Designing a minibinder against TsaE

The target is TsaE, a tRNA threonylcarbamoyladenosine biosynthesis protein from the Patescibacteria group. Its site combines a long loop, the strand that follows it, and a nearby loop and helix, with hydrophobic side chains set among charged ones.

Target sequence: MEFITKSASETKSLGEKIAVDLAISHQPLVIALTGNLGSGKTTFVQGFAKGLGLKARIISPTFILMRKYGENFYHVDLYRLEGNIESEVRNLGIEDIWKDPKNIVVIEWAEKIKKMIPKSAQWIKFENLGKDERKITINH

Starting binder, 85 residues: MTLEEFLRKIDHPYLQEFFRKHEGEALDLASESEEIEKFLVRYFAEMYEDYSSTVDNEEEVMEDSEENFKFFVKYLERKLKRLKQ

Co-folded model of the target and the binder:
């Protein structure tokens, strides 16, 4: 499926809608995000978290790599990882986290660990079309 | 900047309490490796930036901060173990 959003508000609303739809269908939820800086990934995550009922302010954990919100939501950002990426990701303990069926894990820059990501993960691609327009593609 | 120097400069009331509570553990880890110390300085700096712009839901933020610090400590402990290999 492919969506064109024309503002940060629309991108956030799409994230909220996707979270609600996914919450009634399956577990575990691993959401793998790809796309360049400024492509709308974090804005989407803010909407997604709202759709899960989270009230906390969502900020990408670019340096600290992973942040937990509430009981079971984890936000991961692999942007700064270079070199020994698999070792760094294993140090996070994220594999045990996403194997737990109650946990929901959203990963920015997930292509850096594509081979580690579960086959059941939902992949979402973000492209900046200029100005406030974003192309958001939801794949298997 | 050392972790001790950074912690002395924090002026946010909530973060001062959080840092005081975890200071001993953080300084112990920082003493194990200069790289680990740099990560701790960056962790607290990022936490300071995030929280200095937020005044709502302090209780909820404090609870998440405790769990997130525990995850980060475990990450650093595993990183330190691999550095010594």
């Amino acid at each position: 499926m492919e969506f064109i959003t024309k503002s940060a508000s629309e991108t956030k609303s799409l994230g909220e809608k996707i979270a609600v739809d996914l919450a009634i269908s399956h577990q575990p939820l691993v959401i793998a995000l790809t796309g360049n800086l400024g492509s709308g990934k974090t804005t989407f995550v803010q909407g997604f978290a709202k759709g899960l009922g989270l009230k906390a302010r969502i900020i990408s954990p670019t340096f600290i790599l992973m942040r937990k919100y509430g009981e079971n939501f984890y936000h991961v950002d692999l942007y700064r990882l270079e070199g020994n990426i698999e070792s760094e990701v294993r140090n996070l303990g994220i594999e045990d986290i996403w194997k737990d069926p109650k946990n929901i894990v959203v990963i920015e820059w997930a292509e850096k660990i594509k081979k580690m990501i579960p086959k059941s993960a939902q992949w979402i691609k973000f492209e900046n079309l200029g100005k406030d327009e974003r192309k958001i593609t939801i794949n298997h | 900047m050392t972790l001790e120097e950074f912690l002395r400069k924090i002026d946010h009331p909530y973060l001062q309490e959080f840092f005081r509570k975890h200071e001993g553990e953080a300084l112990d880890l920082a003493s194990e490796s200069e790289e680990i110390e740099k990560f701790l300085v960056r962790y607290f700096a990022e936490m300071y930036e995030d929280y200095s712009s937020t005044v709502d839901n302090e209780e909820e933020v404090m609870e998440d901060s405790e769990e997130n610090f525990k995850f980060f400590v475990k990450y650093l402990e595993r990183k330190l173990k691999r550095l010594k290999q």

Every structure here is computed, and every judgment of binding is drawn from those models rather than from measurement.

The binder starts with its third helix along the target's loop at I59, F63 and I64. Its fourth helix crosses the target's strand around M66 to K68 and reaches the target's helix around E88 to L92. Each candidate is made from the working design, the best so far, and compared with it.

The first candidate is R42L+E46T, and the predicted effect is neutral. Binder R42 and E46, both in the third helix, originally rest against target F63. The leucine finds no steady partner, the threonine moves to target I64, and binder F39 also leaves F63. Giving up these particular contacts appears to cost little, and the starting design stays.

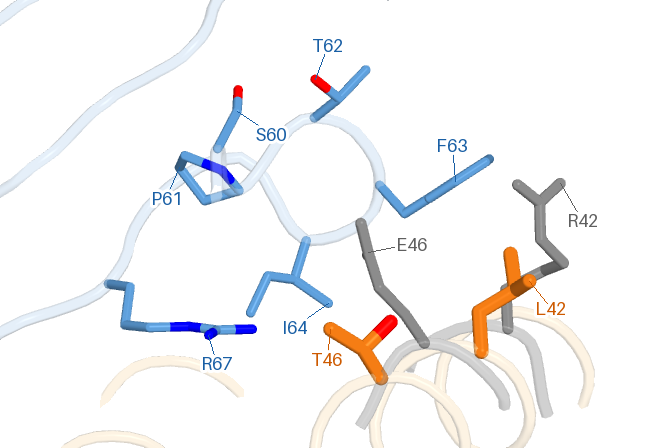
R42L+E46T near target F63 and I64, with old side chains in gray, new ones in orange and target residues in blue. The close-ups each come from a single predicted structure, whose polar contacts are dashed; a bond that most other predictions lack is treated as absent in the text.

For F39W+N68Y, the predicted effect is negative. Binder F39 had touched target F63, while binder N68, in the fourth helix, lay against target R67 and K68 and hydrogen bonded to the K68 backbone. The candidate cannot be placed reliably on the target. Either larger ring might crowd the interface, but the two cannot be judged separately, and both are dropped.

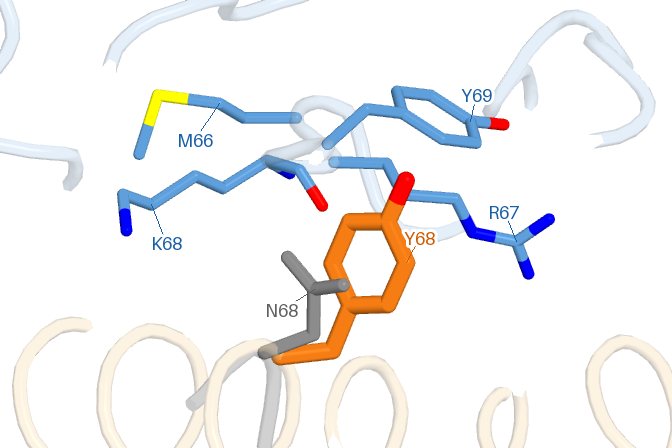
N68Y laid onto the earlier design's pose, beside target M66, R67, K68 and Y69.

F71D+R82N has a negative predicted effect. In the fourth helix, binder F71 sits against target M66, K68 and Y74, and binder R82 hydrogen bonds to target S87 and N91. After the change, the model settles on no trustworthy arrangement. Aspartate is a poor substitute for a ring in a hydrophobic patch, and asparagine has less reach than arginine, so either could be responsible.

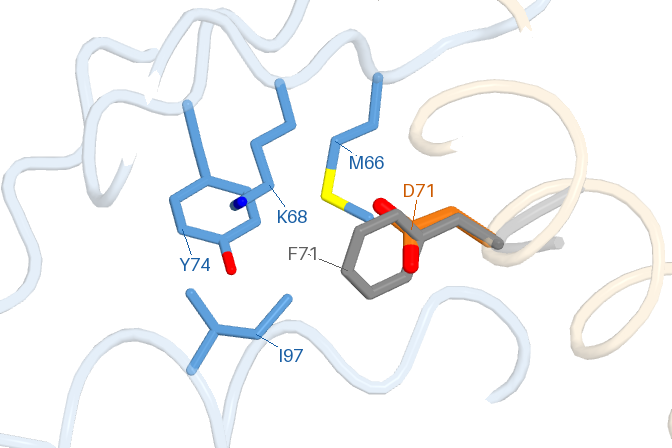
F71D laid onto the earlier design's pose, among target M66, K68, Y74 and I97.

With T54N alone, the predicted effect is neutral. This binder residue lies in the loop between the third and fourth helices, where threonine hydrogen bonds to target R57. Asparagine rests on that residue and bonds to its backbone, while binder N57 picks up target K55 and A56. The added contacts bring no clear benefit, so the starting design remains.

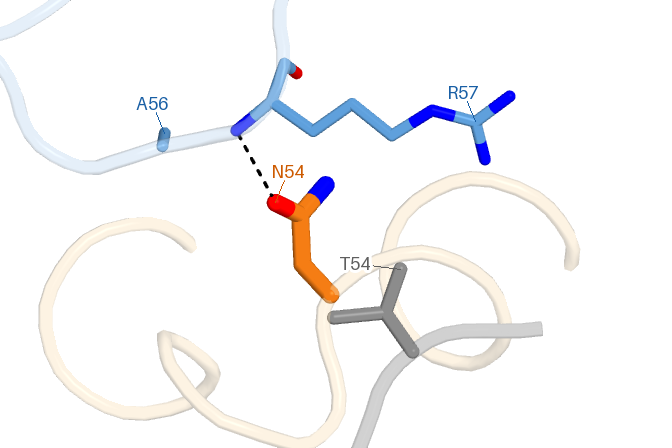
T54N beside target A56 and R57.

Next comes Y43S+E46Q, whose predicted effect is neutral. Binder Y43, in the third helix, had leaned on target I64. The serine instead hydrogen bonds to target R80 and the F63 backbone, and the glutamine maintains contact with F63. Meanwhile binder D50 loses its salt bridge to target R67, and binder R42 ends up near the equally positive target R80. Gains and losses may cancel, and neither mutation is kept.

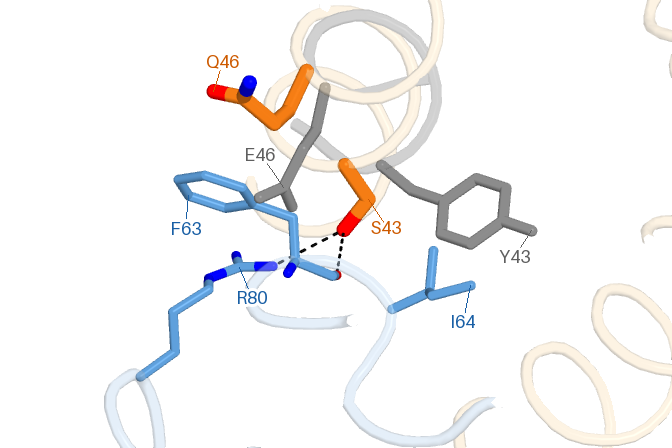
Y43S+E46Q near target F63, I64 and R80, with the old binder laid onto the new pose.

The predicted effect of R42D+T54N is strongly positive. Like the arginine before it, binder D42 touches target F63, but it also forms a salt bridge with target R80. Binder F39 moves from F63 to R80, and binder E46 gains target P61 and a hydrogen bond to the T62 backbone. Binder N54 has no steady contact here.

Because T54N alone was neutral, the charge reversal is the likely source of the gain. The earlier candidate with leucine at 42 suggests that removing the positive charge is not enough, and that supplying a negative partner for target R80 is what helps. This candidate becomes the working design, with both mutations.

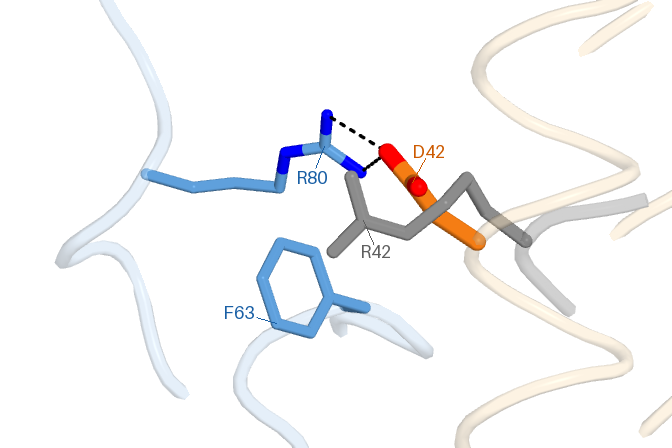
R42D beside target F63 and R80.

D50L follows, with a positive predicted effect. Binder D50, in the third helix, touched target I59 and formed a salt bridge with target R67. Leucine lies against both, and nearby binder E49 now reaches target I59 while binder N54 engages target A56 and R57. An exposed salt bridge competes with water, so hydrophobic contact with an isoleucine and an arginine's carbon chain may be worth more here. D50L joins the working design.

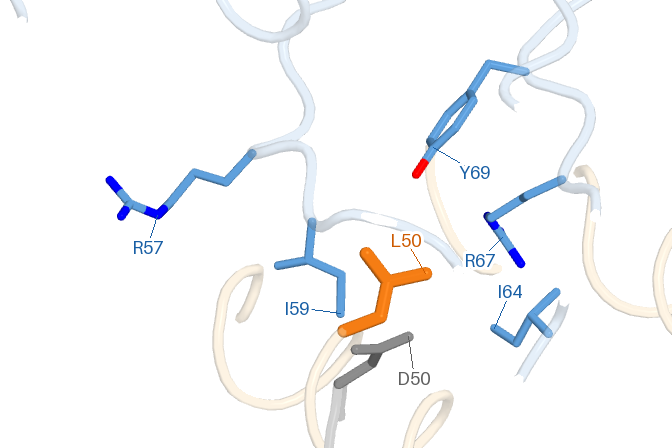
D50L near target R57, I59, I64, R67 and Y69.

For E67D+Y75R, both in the fourth helix, the predicted effect is strongly negative. The shortened binder residue 67 keeps its salt bridge to target K68 but no longer lies against it. Binder Y75 had contacted target L65, E88, N91 and L92, with a hydrogen bond to E88. Arginine retains the leucines and forms a salt bridge to E88, yet loses N91. Farther away, the bridge from binder D42 to target R80 disappears. Losing the ring may unsettle the interface, though this pair cannot establish that, and it is discarded.

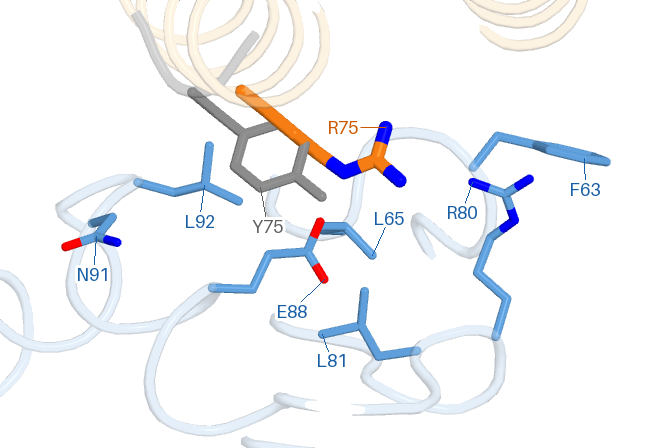
Y75R among target L65, E88, N91 and L92.

V61E gives a negative predicted effect. Binder V61, in the fourth helix, hydrogen bonds through its backbone to target R67. Glutamate might seem a good match for that arginine, but it makes no steady target contact and the binder shifts. Binder E46 pairs with R67 instead, abandoning target P61 and T62. The valine may help hold the original alignment, and it stays.

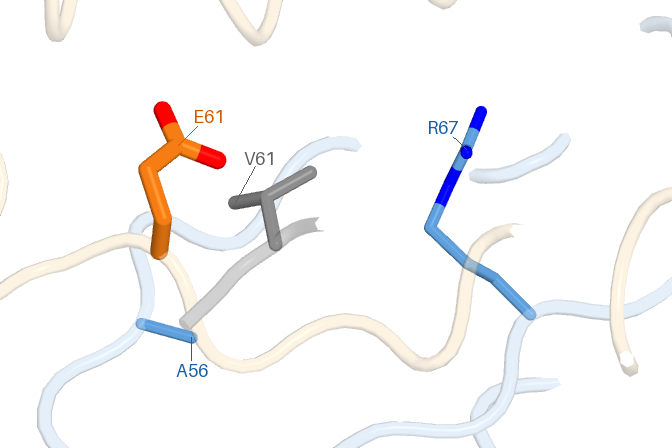
V61E near target A56 and R67.

With D28K+S53L, the predicted effect is positive. Binder position 28, in the second helix, has no steady target contact as either residue. Position 53, in the third helix, only grazes target R57 and I59 before and after. The contacts do not explain the gain, and neither mutation can take the credit alone. Both enter the working design.

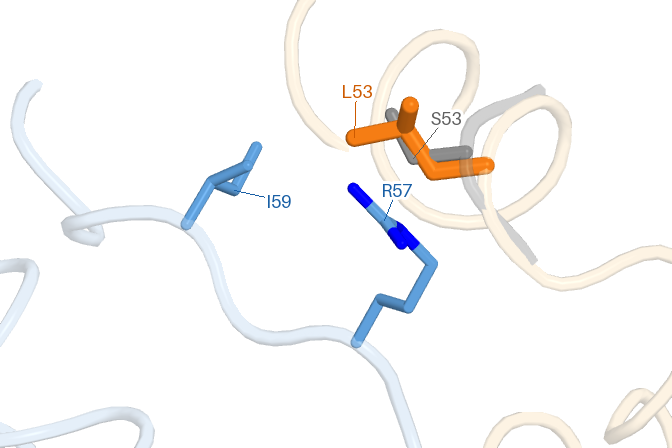
S53L near target R57 and I59.

E17A+Y75R has a strongly negative predicted effect. Binder position 17, in the second helix, stays clear of the target. Arginine at 75 touches target L65, N91 and L92 and bonds to the I64 backbone, but gives up the tyrosine's hold on E88. Binder F39 and D42 lose their contact and salt bridge, respectively, with target R80. Suspicion falls on Y75R, now seen with different partners, and the working design is unchanged.

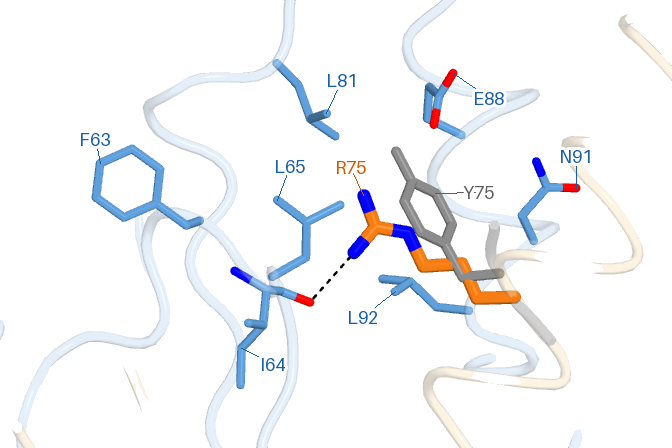
Y75R near target I64, L65, E88, N91 and L92.

For Y43F, the predicted effect is negative. The binder loses only a hydroxyl, and the ring still meets target I64. Elsewhere, binder E46, N57 and E60 lose contact with target T62, A56 and L54, respectively. Since the earlier candidate with serine here was neutral, a hydroxyl may be useful, but the tyrosine shows no hydrogen bond to the target that would confirm this. Y43 is retained.

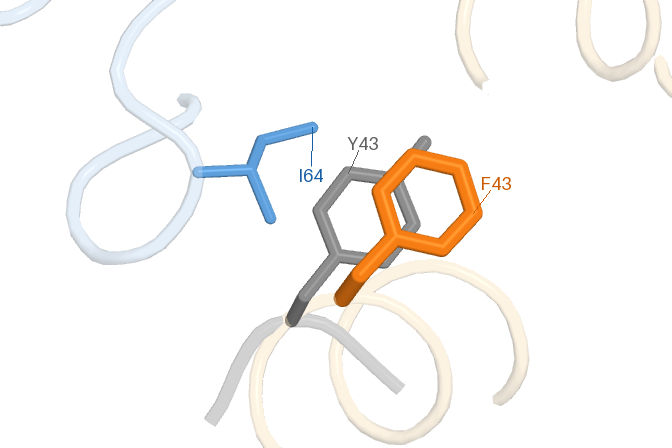
Y43F beside target I64.

L53I is neutral in its predicted effect. Where binder L53 brushed target R57 and I59, isoleucine rests on R57 and hydrogen bonds to it through the binder's backbone. Either hydrophobic shape seems acceptable at this edge, and leucine stays.

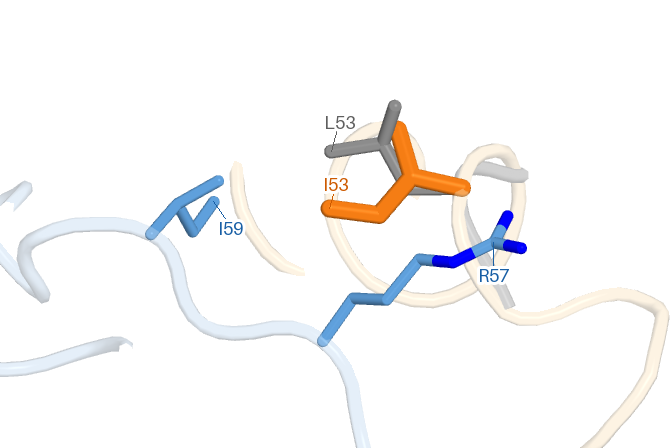
L53I near target R57 and I59.

The predicted effect of Y75I is strongly negative. Isoleucine preserves the binder's contact with target L65 and L92 but loses E88 and N91, and the bridge from binder D42 to target R80 breaks again. This single mutation shows that position 75 matters in its own right. Tyrosine offers a broad ring for the leucines and a hydroxyl for E88, a combination that neither isoleucine nor arginine supplies, which probably explains why it is preferred.

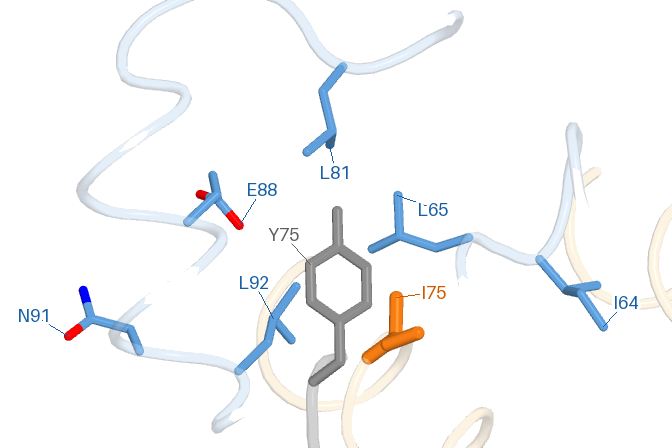
Y75I among target L65, E88, N91 and L92.

With E49I, the predicted effect is neutral. Binder position 49, in the third helix, touches target I59 as either residue. Glutamate's carbon chain may already provide what this contact needs, so a more hydrophobic side chain adds little. E49 remains.

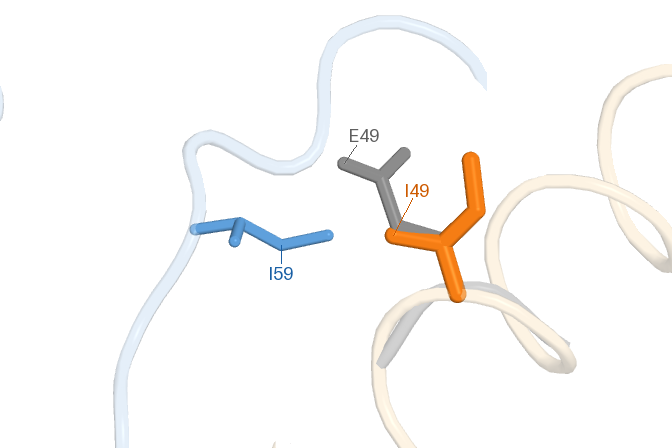
E49I beside target I59.

For I36A+Y75R, the predicted effect is strongly negative. Binder position 36, in the third helix, makes no steady target contact either way. Arginine at 75 keeps only target L65 and L92, and the salt bridge from binder D42 to target R80 is lost, as is F39's contact there. Alanine could weaken the binder's own packing, but the pattern matches the other replacements of Y75. Neither mutation is kept.

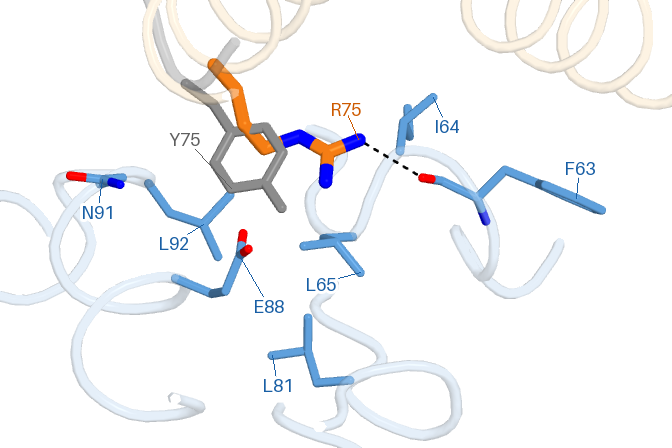
Y75R near target I64, L65, E88, N91 and L92.

The best design overall carries D28K+R42D+D50L+S53L+T54N. It is predicted to bind far better than the starting design, and its interface is modelled with confidence.

Final binder: MTLEEFLRKIDHPYLQEFFRKHEGEALKLASESEEIEKFLVDYFAEMYELYSLNVDNEEEVMEDSEENFKFFVKYLERKLKRLKQ

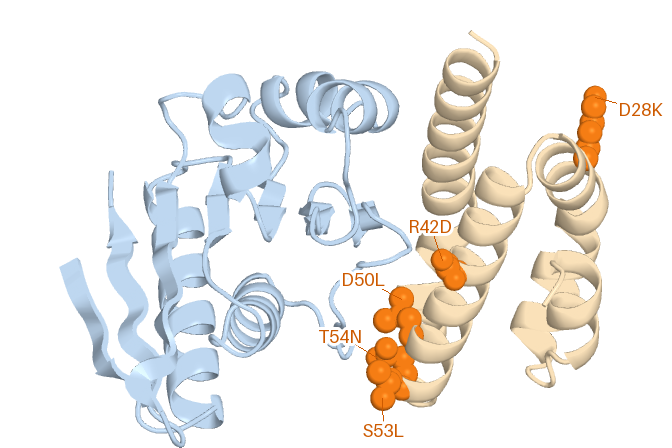
The final complex, with the target in pale blue, the binder in pale orange and side chains that differ from the start as orange spheres.

The predictions favor a binder that holds both ends of this site. At one end, they favor tyrosine at binder position 75, covering target L65 and L92 and hydrogen bonding to E88. At the other, they favor an acidic residue at 42 facing target R80. The two appear linked, since that salt bridge vanishes whenever Y75 is replaced. Between them, leucine at binder position 50 suits target I59 and R67, valine is preferred to glutamate at 61, and tyrosine to phenylalanine at 43.

Binder E46 and N68 supply hydrogen bonds to the target's backbone, and F71 covers target M66, K68 and Y74, though these were only changed alongside other residues. Binder positions 49, 53 and 54 tolerate the single substitutions tried. The predictions argue against replacing Y75, introducing a negative charge at 61, or making either paired change F39W+N68Y or F71D+R82N.